A nanobody against a Gemmatimonadota PhoU domain-containing protein

The target, a PhoU domain-containing protein: MVDLLATLQPMARDPRLLLEMARQARGMLSGALDAFVRGDGALGRDICRRDDSVDALNRSVFRILLTHMMENPHIIGAAMELFLVSRNLERVADLATNIAEDVVFVVEGKTIKHHAEG

The starting nanobody: QVQLQESGGGLVQAGGSLRLSCAASGSTISDYLVGWYRQAPGKQRELVAVIALEYPVYADSVKGRFTISRDNAKNTVYLQMDSLRPEDTAVYYCNAYSLYERGGDYWGQGTQVTVSS

Predicted starting complex, target first:
């Protein structure tokens, strides 16, 4: 059995990228849900902007993992698990963005409708 | 499940070129991390080139000579091999790992490349 940490030791900077990606995706989901509960369109817009950062981290993780696989092919199985983790974190960020977009749409529609009526 | 079929191997003179093809069926090849491996007699199989999404990466021994590419319309990954050397002689294998769903790796049958001096 290959020890995941020992297998990924040449990626000392790279474990921090996945951890940062997870922190950002979690923060986006929590923020999107808060924006939904509070009707906070400004927070919704901020969450939508954060998605670009998660996408950039995902691309960096892919480049680094591909390079390490080439240098050390015996880690390919472990690297594939990390590719899947990165993809799932990106999906969490995408879902958060979808929620945030819906909040912005509803809030701005209500604001425009309320202003026009009154 | 993806099925992979390699083609394009053969005998070529040193300095020549070959283009290997890895045609996929049963699934869309762009959903996979696709690699070309090679194994010379008595040697361990080694990763030569890999492509995932838009990112190709190469072993140092083939950089500048080999190019991996993907044609989504034909559901095929290619390995263009230029400036071939006798040490490139091996059976070349195509391998695919899913980028989106947990699953096993998939391998082609292999295609022989022989580079004569």
């Amino acid at each position: 059995m290959v020890d995941l940490l020992a297998t990924l030791q040449p990626m000392a900077r790279d474990p921090r990228l996945l951890l940062e990606m997870a922190r950002q995706a979690r923060g986006m989901l929590s923020g999107a849900l808060d924006a939904f509960v509070r009707g906070d369109g400004a927070l919704g817009r901020d969450i939508c902007r954060r998605d670009d950062s998660v996408d950039a981290l995902n691309r960096s993780v892919f480049r680094i993992l591909l390079t390490h696989m080439m240098e050390n092919p015996h880690i390919i199985g472990a690297a594939m698990e990390l590719f899947l983790v990165s993809r799932n974190l990106e999906r969490v960020a995408d879902l958060a963005t979808n929620i945030a977009e819906d909040v912005v749409f509803v809030v701005e529609g209500k604001t425009i409708k309320h202003h026009a009526e009154g | 499940q993806v099925q992979l079929q390699e083609s394009g191997g053969g005998l070529v003179q040193a300095g020549g070129s070959l283009r290997l093809s890895c045609a996929a069926s049963g699934s869309t090849i762009s959903d996979y991390l696709v690699g070309w491996y090679r194994q010379a007699p008595g040697k361990q199989r080694e990763l030569v080139a890999v492509i995932a999404l838009e990112y190709p990466v190469y072993a140092d021994s083939v950089k500048g000579r080999f190019t991996i590419s993907r044609d989504n319309a034909k559901n095929t990954v290619y390995l263009q091999m230029d400036s071939l050397r006798p040490e490139d002689t091996a059976v070349y294998y195509c391998n695919a790992y899913s980028l989106y769903e947990r699953g096993g790796d998939y391998w082609g049958q292999g295609t022989q490349v022989t580079v004569s001096s």

The site is helical, with a hydrophobic surface formed by target F62, L66, M69, M70, I76, M80 and F83, and charged residues including R59, R63, E81 and R87. The binder meets it with L33 in CDR1, the CDR2 and CDR3 loops, and framework residues Y37 and L47. Numbering is sequential along each chain and follows no antibody scheme. All structures and binding outcomes here are computed predictions, not measurements.

The first candidate, L99V in CDR3, has lower predicted affinity than the starting design. Binder L99 rests on target F62, which the shorter valine may not reach, though the model cannot place the variant reliably.

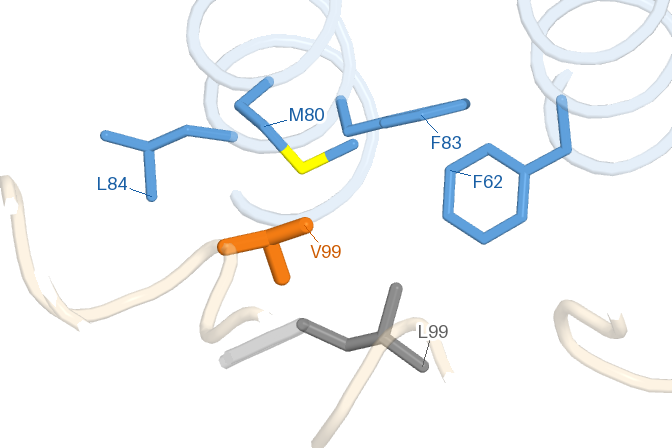
L99V near target F62, M80, F83 and L84, with the old side chain gray, the new one orange and target residues blue. Only one of the repeated predictions is pictured each time, with dashes for its possible hydrogen bonds; some don't hold up in repeat predictions, and the text doesn't count them.

With Y97F/S98M, the binder is expected to bind less avidly. Its Y97 lies against target I76 and M80, while its S98 only grazes M80. Both changes remove a hydroxyl and one adds bulk, but the new pose is too uncertain to show which matters.

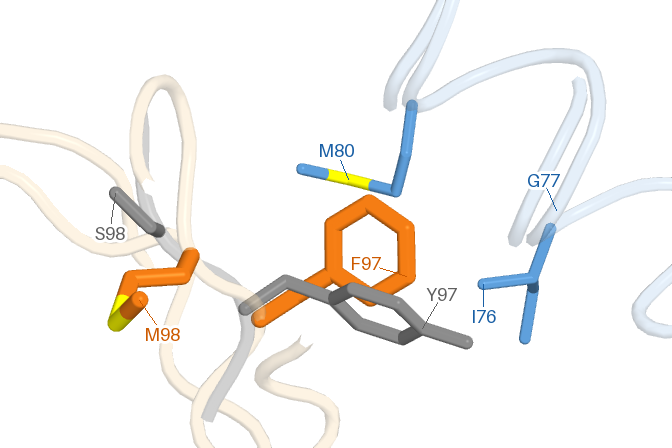
Y97F/S98M overlaid on the earlier pose, beside target I76, G77 and M80.

The L53S candidate is predicted to associate less readily than the starting design. L53 in CDR2 covers target F62. No dependable pose emerges, but a small polar serine would plausibly leave that ring exposed.

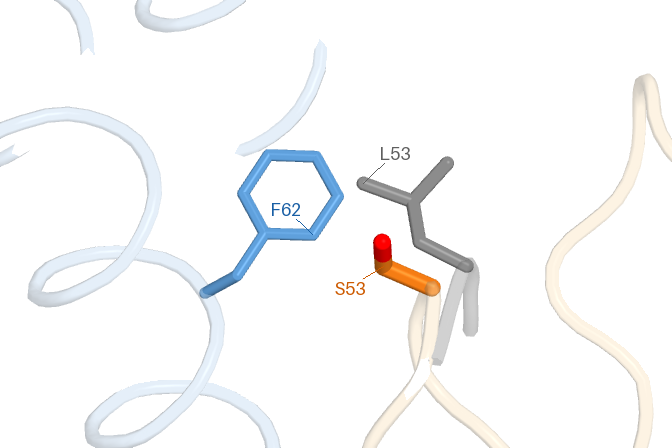
L53S overlaid on the earlier pose, beside target F62.

L99V/R102W weakens predicted binding. Besides shortening the leucine on target F62, it removes the charge with which binder R102 forms a salt bridge to target E81. Where the tryptophan settles is unclear.

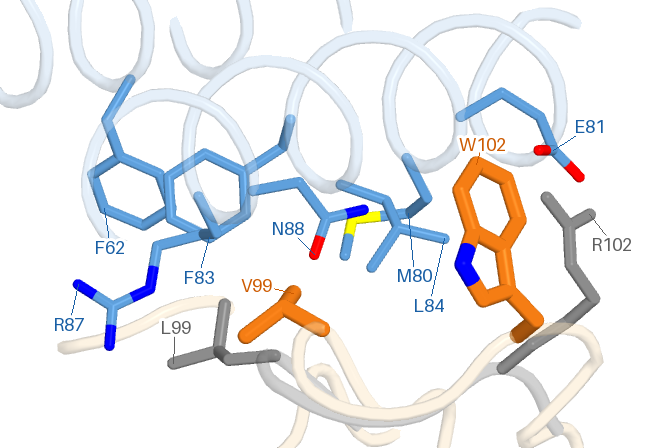
L99V/R102W near target F62, E81 and L84.

The computed affinity of L99H/R102H sinks below that of the starting design. Its geometry is unresolved, but histidine, polar and mostly uncharged, seems a poor substitute either for leucine on target F62 or for arginine opposite target E81.

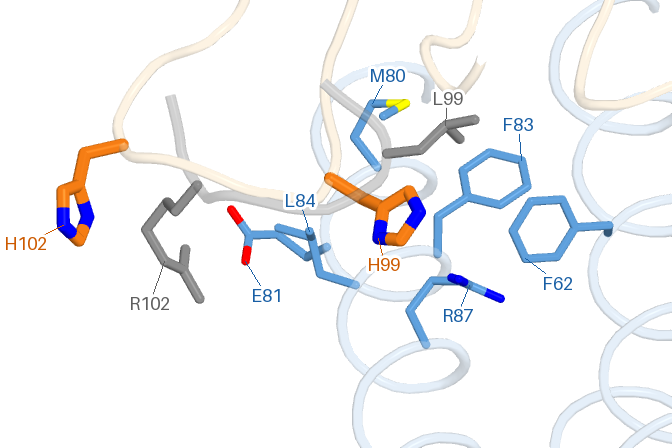
L99H/R102H overlaid on the earlier pose, near target F62 and E81.

With P56A in CDR2, the binder is predicted to bind more avidly, and this becomes the best design so far. Neither residue keeps a steady contact with the target. Elsewhere, binder L47 gains target P73, and binder Y55 gains target L66 as binder V50 loses it. Removing the rigid proline may let the loop settle differently.

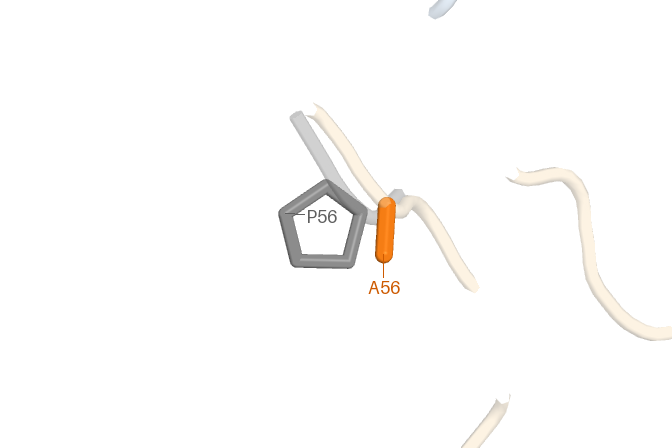
P56A, with no target residue close enough to draw.

A52K/Y97N/Y100F/R102M is expected to associate far less readily than the best design so far. It removes the groups that pack against target I76 and M80 and pair with target E81, and may cost binder Y100's hydrogen bond to target R87. It also puts a long, charged lysine near target L66. Without a reliable pose, no single change can be blamed.

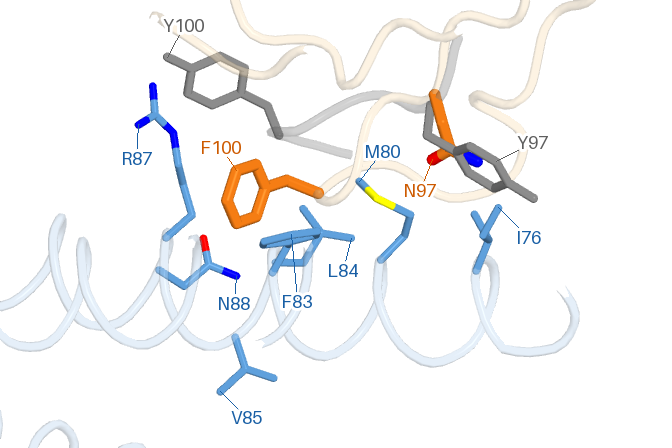
Y97N and Y100F overlaid on the earlier pose, near target I76, M80 and R87.

Y58D/L99I greatly weakens predicted binding. Beforehand, binder Y58 only brushes target M70, and binder L99 brushes target M80, L84 and R87. Such light contacts do not explain so large a loss, and the variant cannot be placed with confidence.

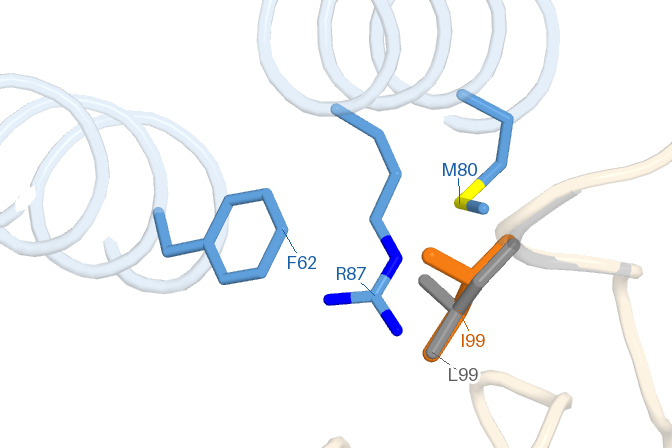
L99I overlaid on the earlier pose, near target F62, M80 and R87.

The modelled affinity of L53P/E54D falls below that of the best design so far. Binder D54 gains a salt bridge to target R59, but the proline gives up leucine's contact with target F62, and packing shifts elsewhere. Uncovering F62 or stiffening CDR2 may outweigh the new charge pair.

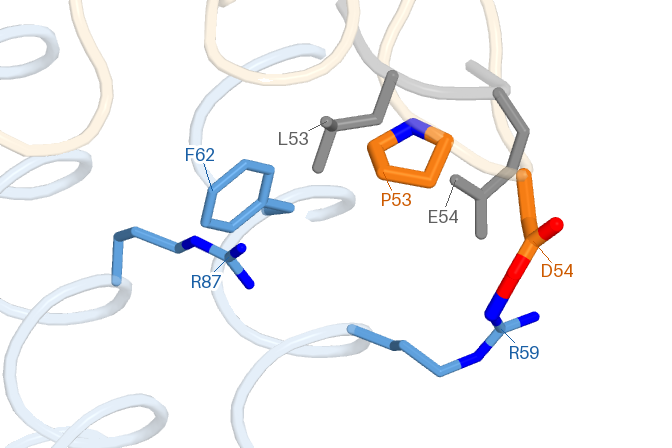
L53P/E54D near target R59, F62 and R87.

With Y55E/Y100I, the binder is expected to bind far more avidly, and both changes are carried forward alongside P56A. Binder E55 keeps tyrosine's contacts with target R59, F62 and R63, loses L66, and adds a salt bridge to R63. Binder I100 loses the hydrogen bond to target R87 and only skims the surface. An acid beside the target's arginines is the likelier source of the gain, though neither change is tested alone.

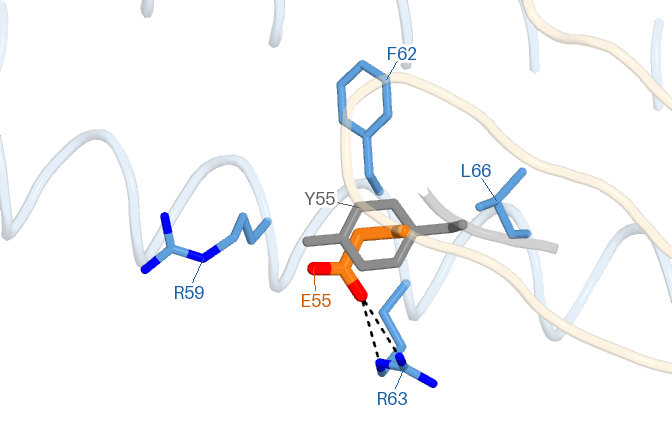
Y55E among target R59, F62, R63 and L66.

V50M/L53R/Y58F/Y97R is predicted to associate more readily and becomes the best design so far. The longer binder M50 reaches beyond target L66 to M69 and M70. Binder R53 still lies on target F62, while its charged tip pairs with target E90. Binder F58 and R97 keep their predecessors' contacts, which points toward positions 50 and 53 without isolating either.

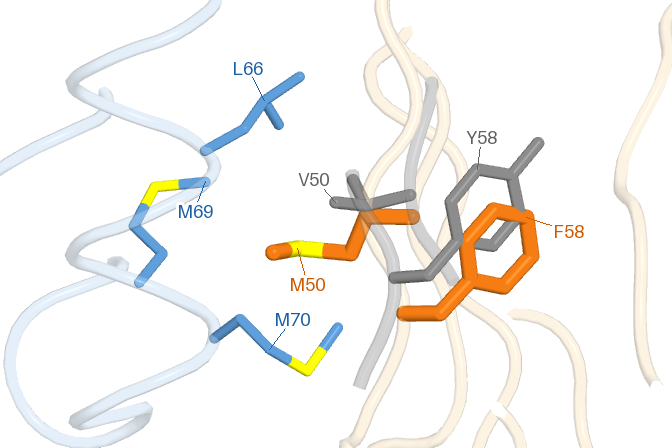
V50M and Y58F near target L66, M69 and M70.

L99F/I100Y weakens modelled binding. Binder F99 adds target M80, and the restored Y100 hydrogen-bonds to target R87 and touches R91. However, binder L33 loses target L66 and F83, so the larger CDR3 rings may gain their contacts at the expense of CDR1 packing.

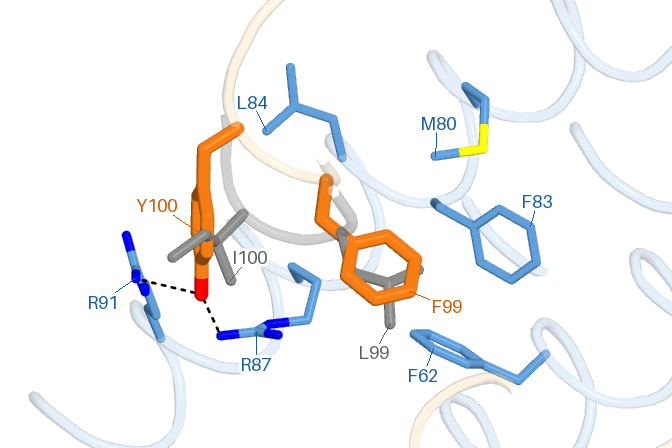
L99F/I100Y near target F62, M80, F83, R87 and R91.

The predicted affinity of S98I stays about level with that of the best design so far, and serine is kept. Either side chain only grazes target M80, so the extra hydrophobic bulk seems to have little to rest on.

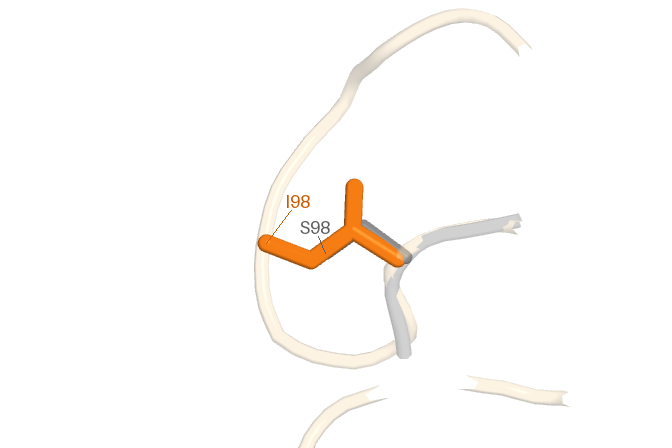
S98I, with no target residue close enough to draw.

With M50V/R53E/E55Y/F58Y, the binder is predicted to bind less avidly. Its V50 no longer reaches target M69 and M70, and its Y55 cannot form the salt bridge to target R63. Binder E53 pairs with target R87 but sits near the like charge of target E90. Lost packing and poorer charge matching could both contribute.

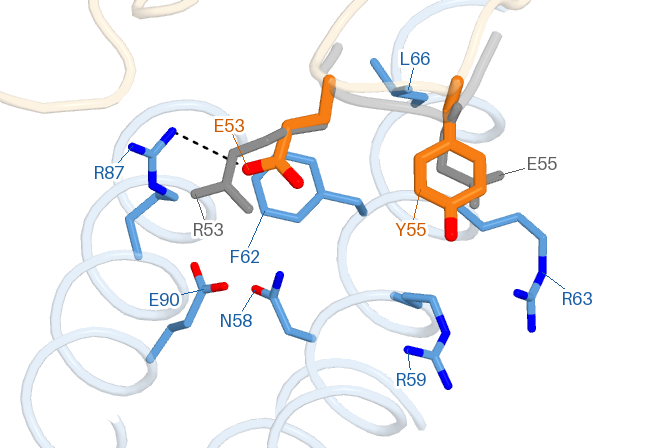
R53E and E55Y near target F62, R63, R87 and E90.

The F58V candidate is expected to associate about as readily as the best design so far and is not adopted. Both residues make only glancing contact with target M70, suggesting that the ring is dispensable. A salt bridge appears between binder E54 and target R59 with no evident benefit.

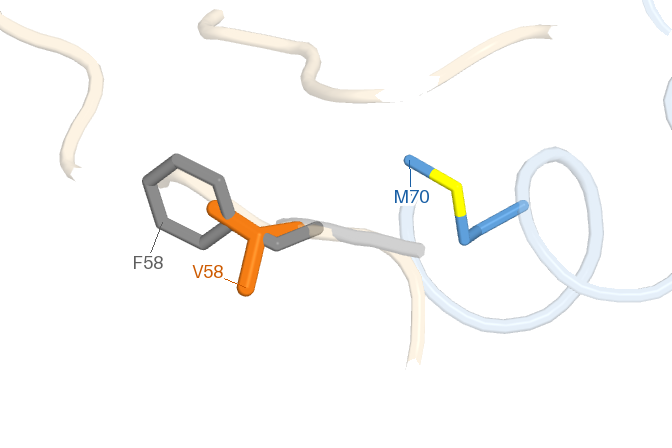
F58V beside target M70.

R53Y/E55T/F58L/R102Y sharply weakens predicted binding. Binder Y53 still covers target F62 and binder T55 still touches target R63, but the salt bridges to target E90, R63 and E81 all disappear. Packing alone apparently cannot replace them.

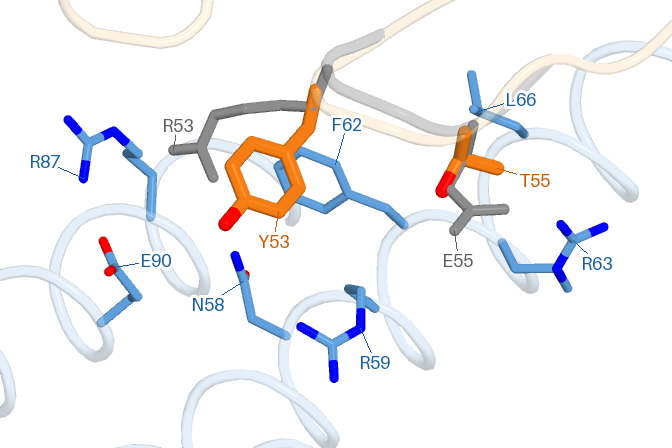
R53Y and E55T near target F62, R63, L66 and E90.

The computed affinity of I100V roughly matches that of the best design so far, and isoleucine stays. The smaller valine still rests against target R87, so the missing carbon appears to matter little.

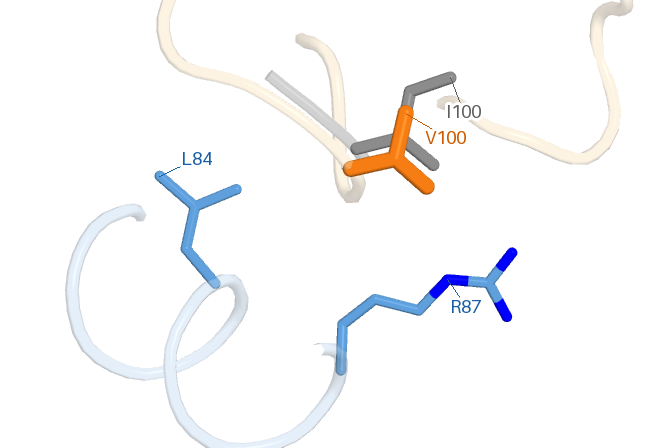
I100V beside target L84 and R87.

With L33I/E55Q/S98T/R102I, the binder is expected to bind far less avidly. Its I33 keeps target M80 and F83 but loses L66 and M69, while its T98 remains marginal. Binder Q55 trades the salt bridge to target R63 for a hydrogen bond, and binder I102 touches target L84 instead of pairing with E81. The loss may reflect both thinner packing and missing charges.

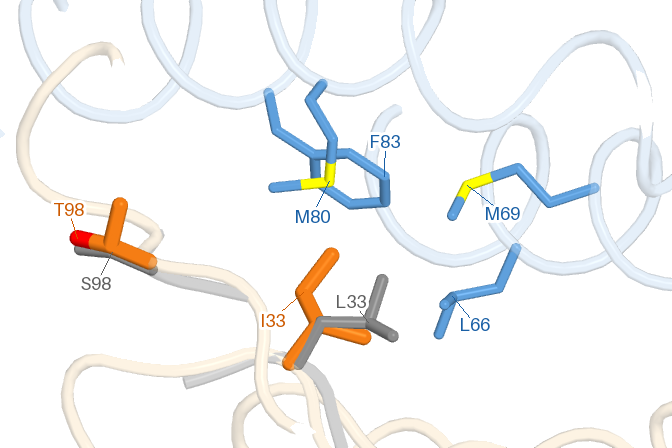
L33I and S98T near target L66, M69, M80 and F83.

The best design overall carries V50M/L53R/Y55E/P56A/Y58F/Y97R/Y100I. It is predicted to bind far better than the start, with moderate confidence in the modelled interface.

Its sequence: QVQLQESGGGLVQAGGSLRLSCAASGSTISDYLVGWYRQAPGKQRELVAMIAREEAVFADSVKGRFTISRDNAKNTVYLQMDSLRPEDTAVYYCNARSLIERGGDYWGQGTQVTVSS

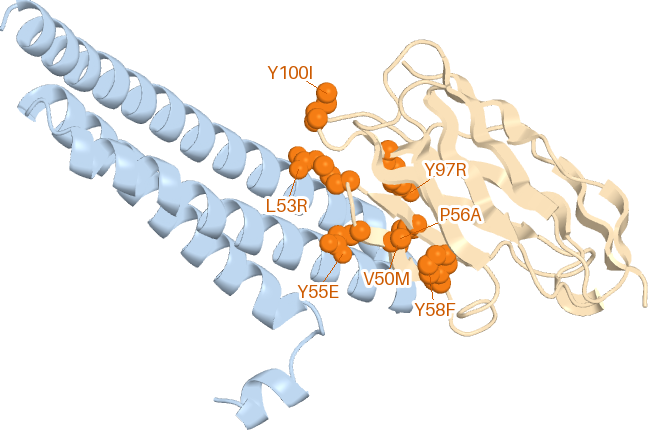
The final complex, with the target pale blue, the binder pale orange and side chains that differ from the start as orange spheres.

The predictions favor a hydrophobic center with matched charges around it. Binder L33, L47, M50, A52 and V57 cover the target surface around L66, M69 and M70, and binder L99 meets target F62 and F83. Binder R97 lies along target I76 and M80. For charge pairing, the favored choices are an acid at binder position 55 for target R63, arginine at 102 for target E81, and arginine at 53 to cover target F62 while reaching E90. Support for these pairs comes from combined changes. Alanine is favored over proline at binder position 56 on its own, and in the final model its backbone hydrogen-bonds to target R63.

Binder positions 58 and 100 tolerate valine, and 98 tolerates isoleucine. The predictions argue against replacing binder L99, since every candidate that does so fares worse, and against shrinking position 53 to serine. They also suggest avoiding an acid beside target E90 and the removal of several salt bridges together.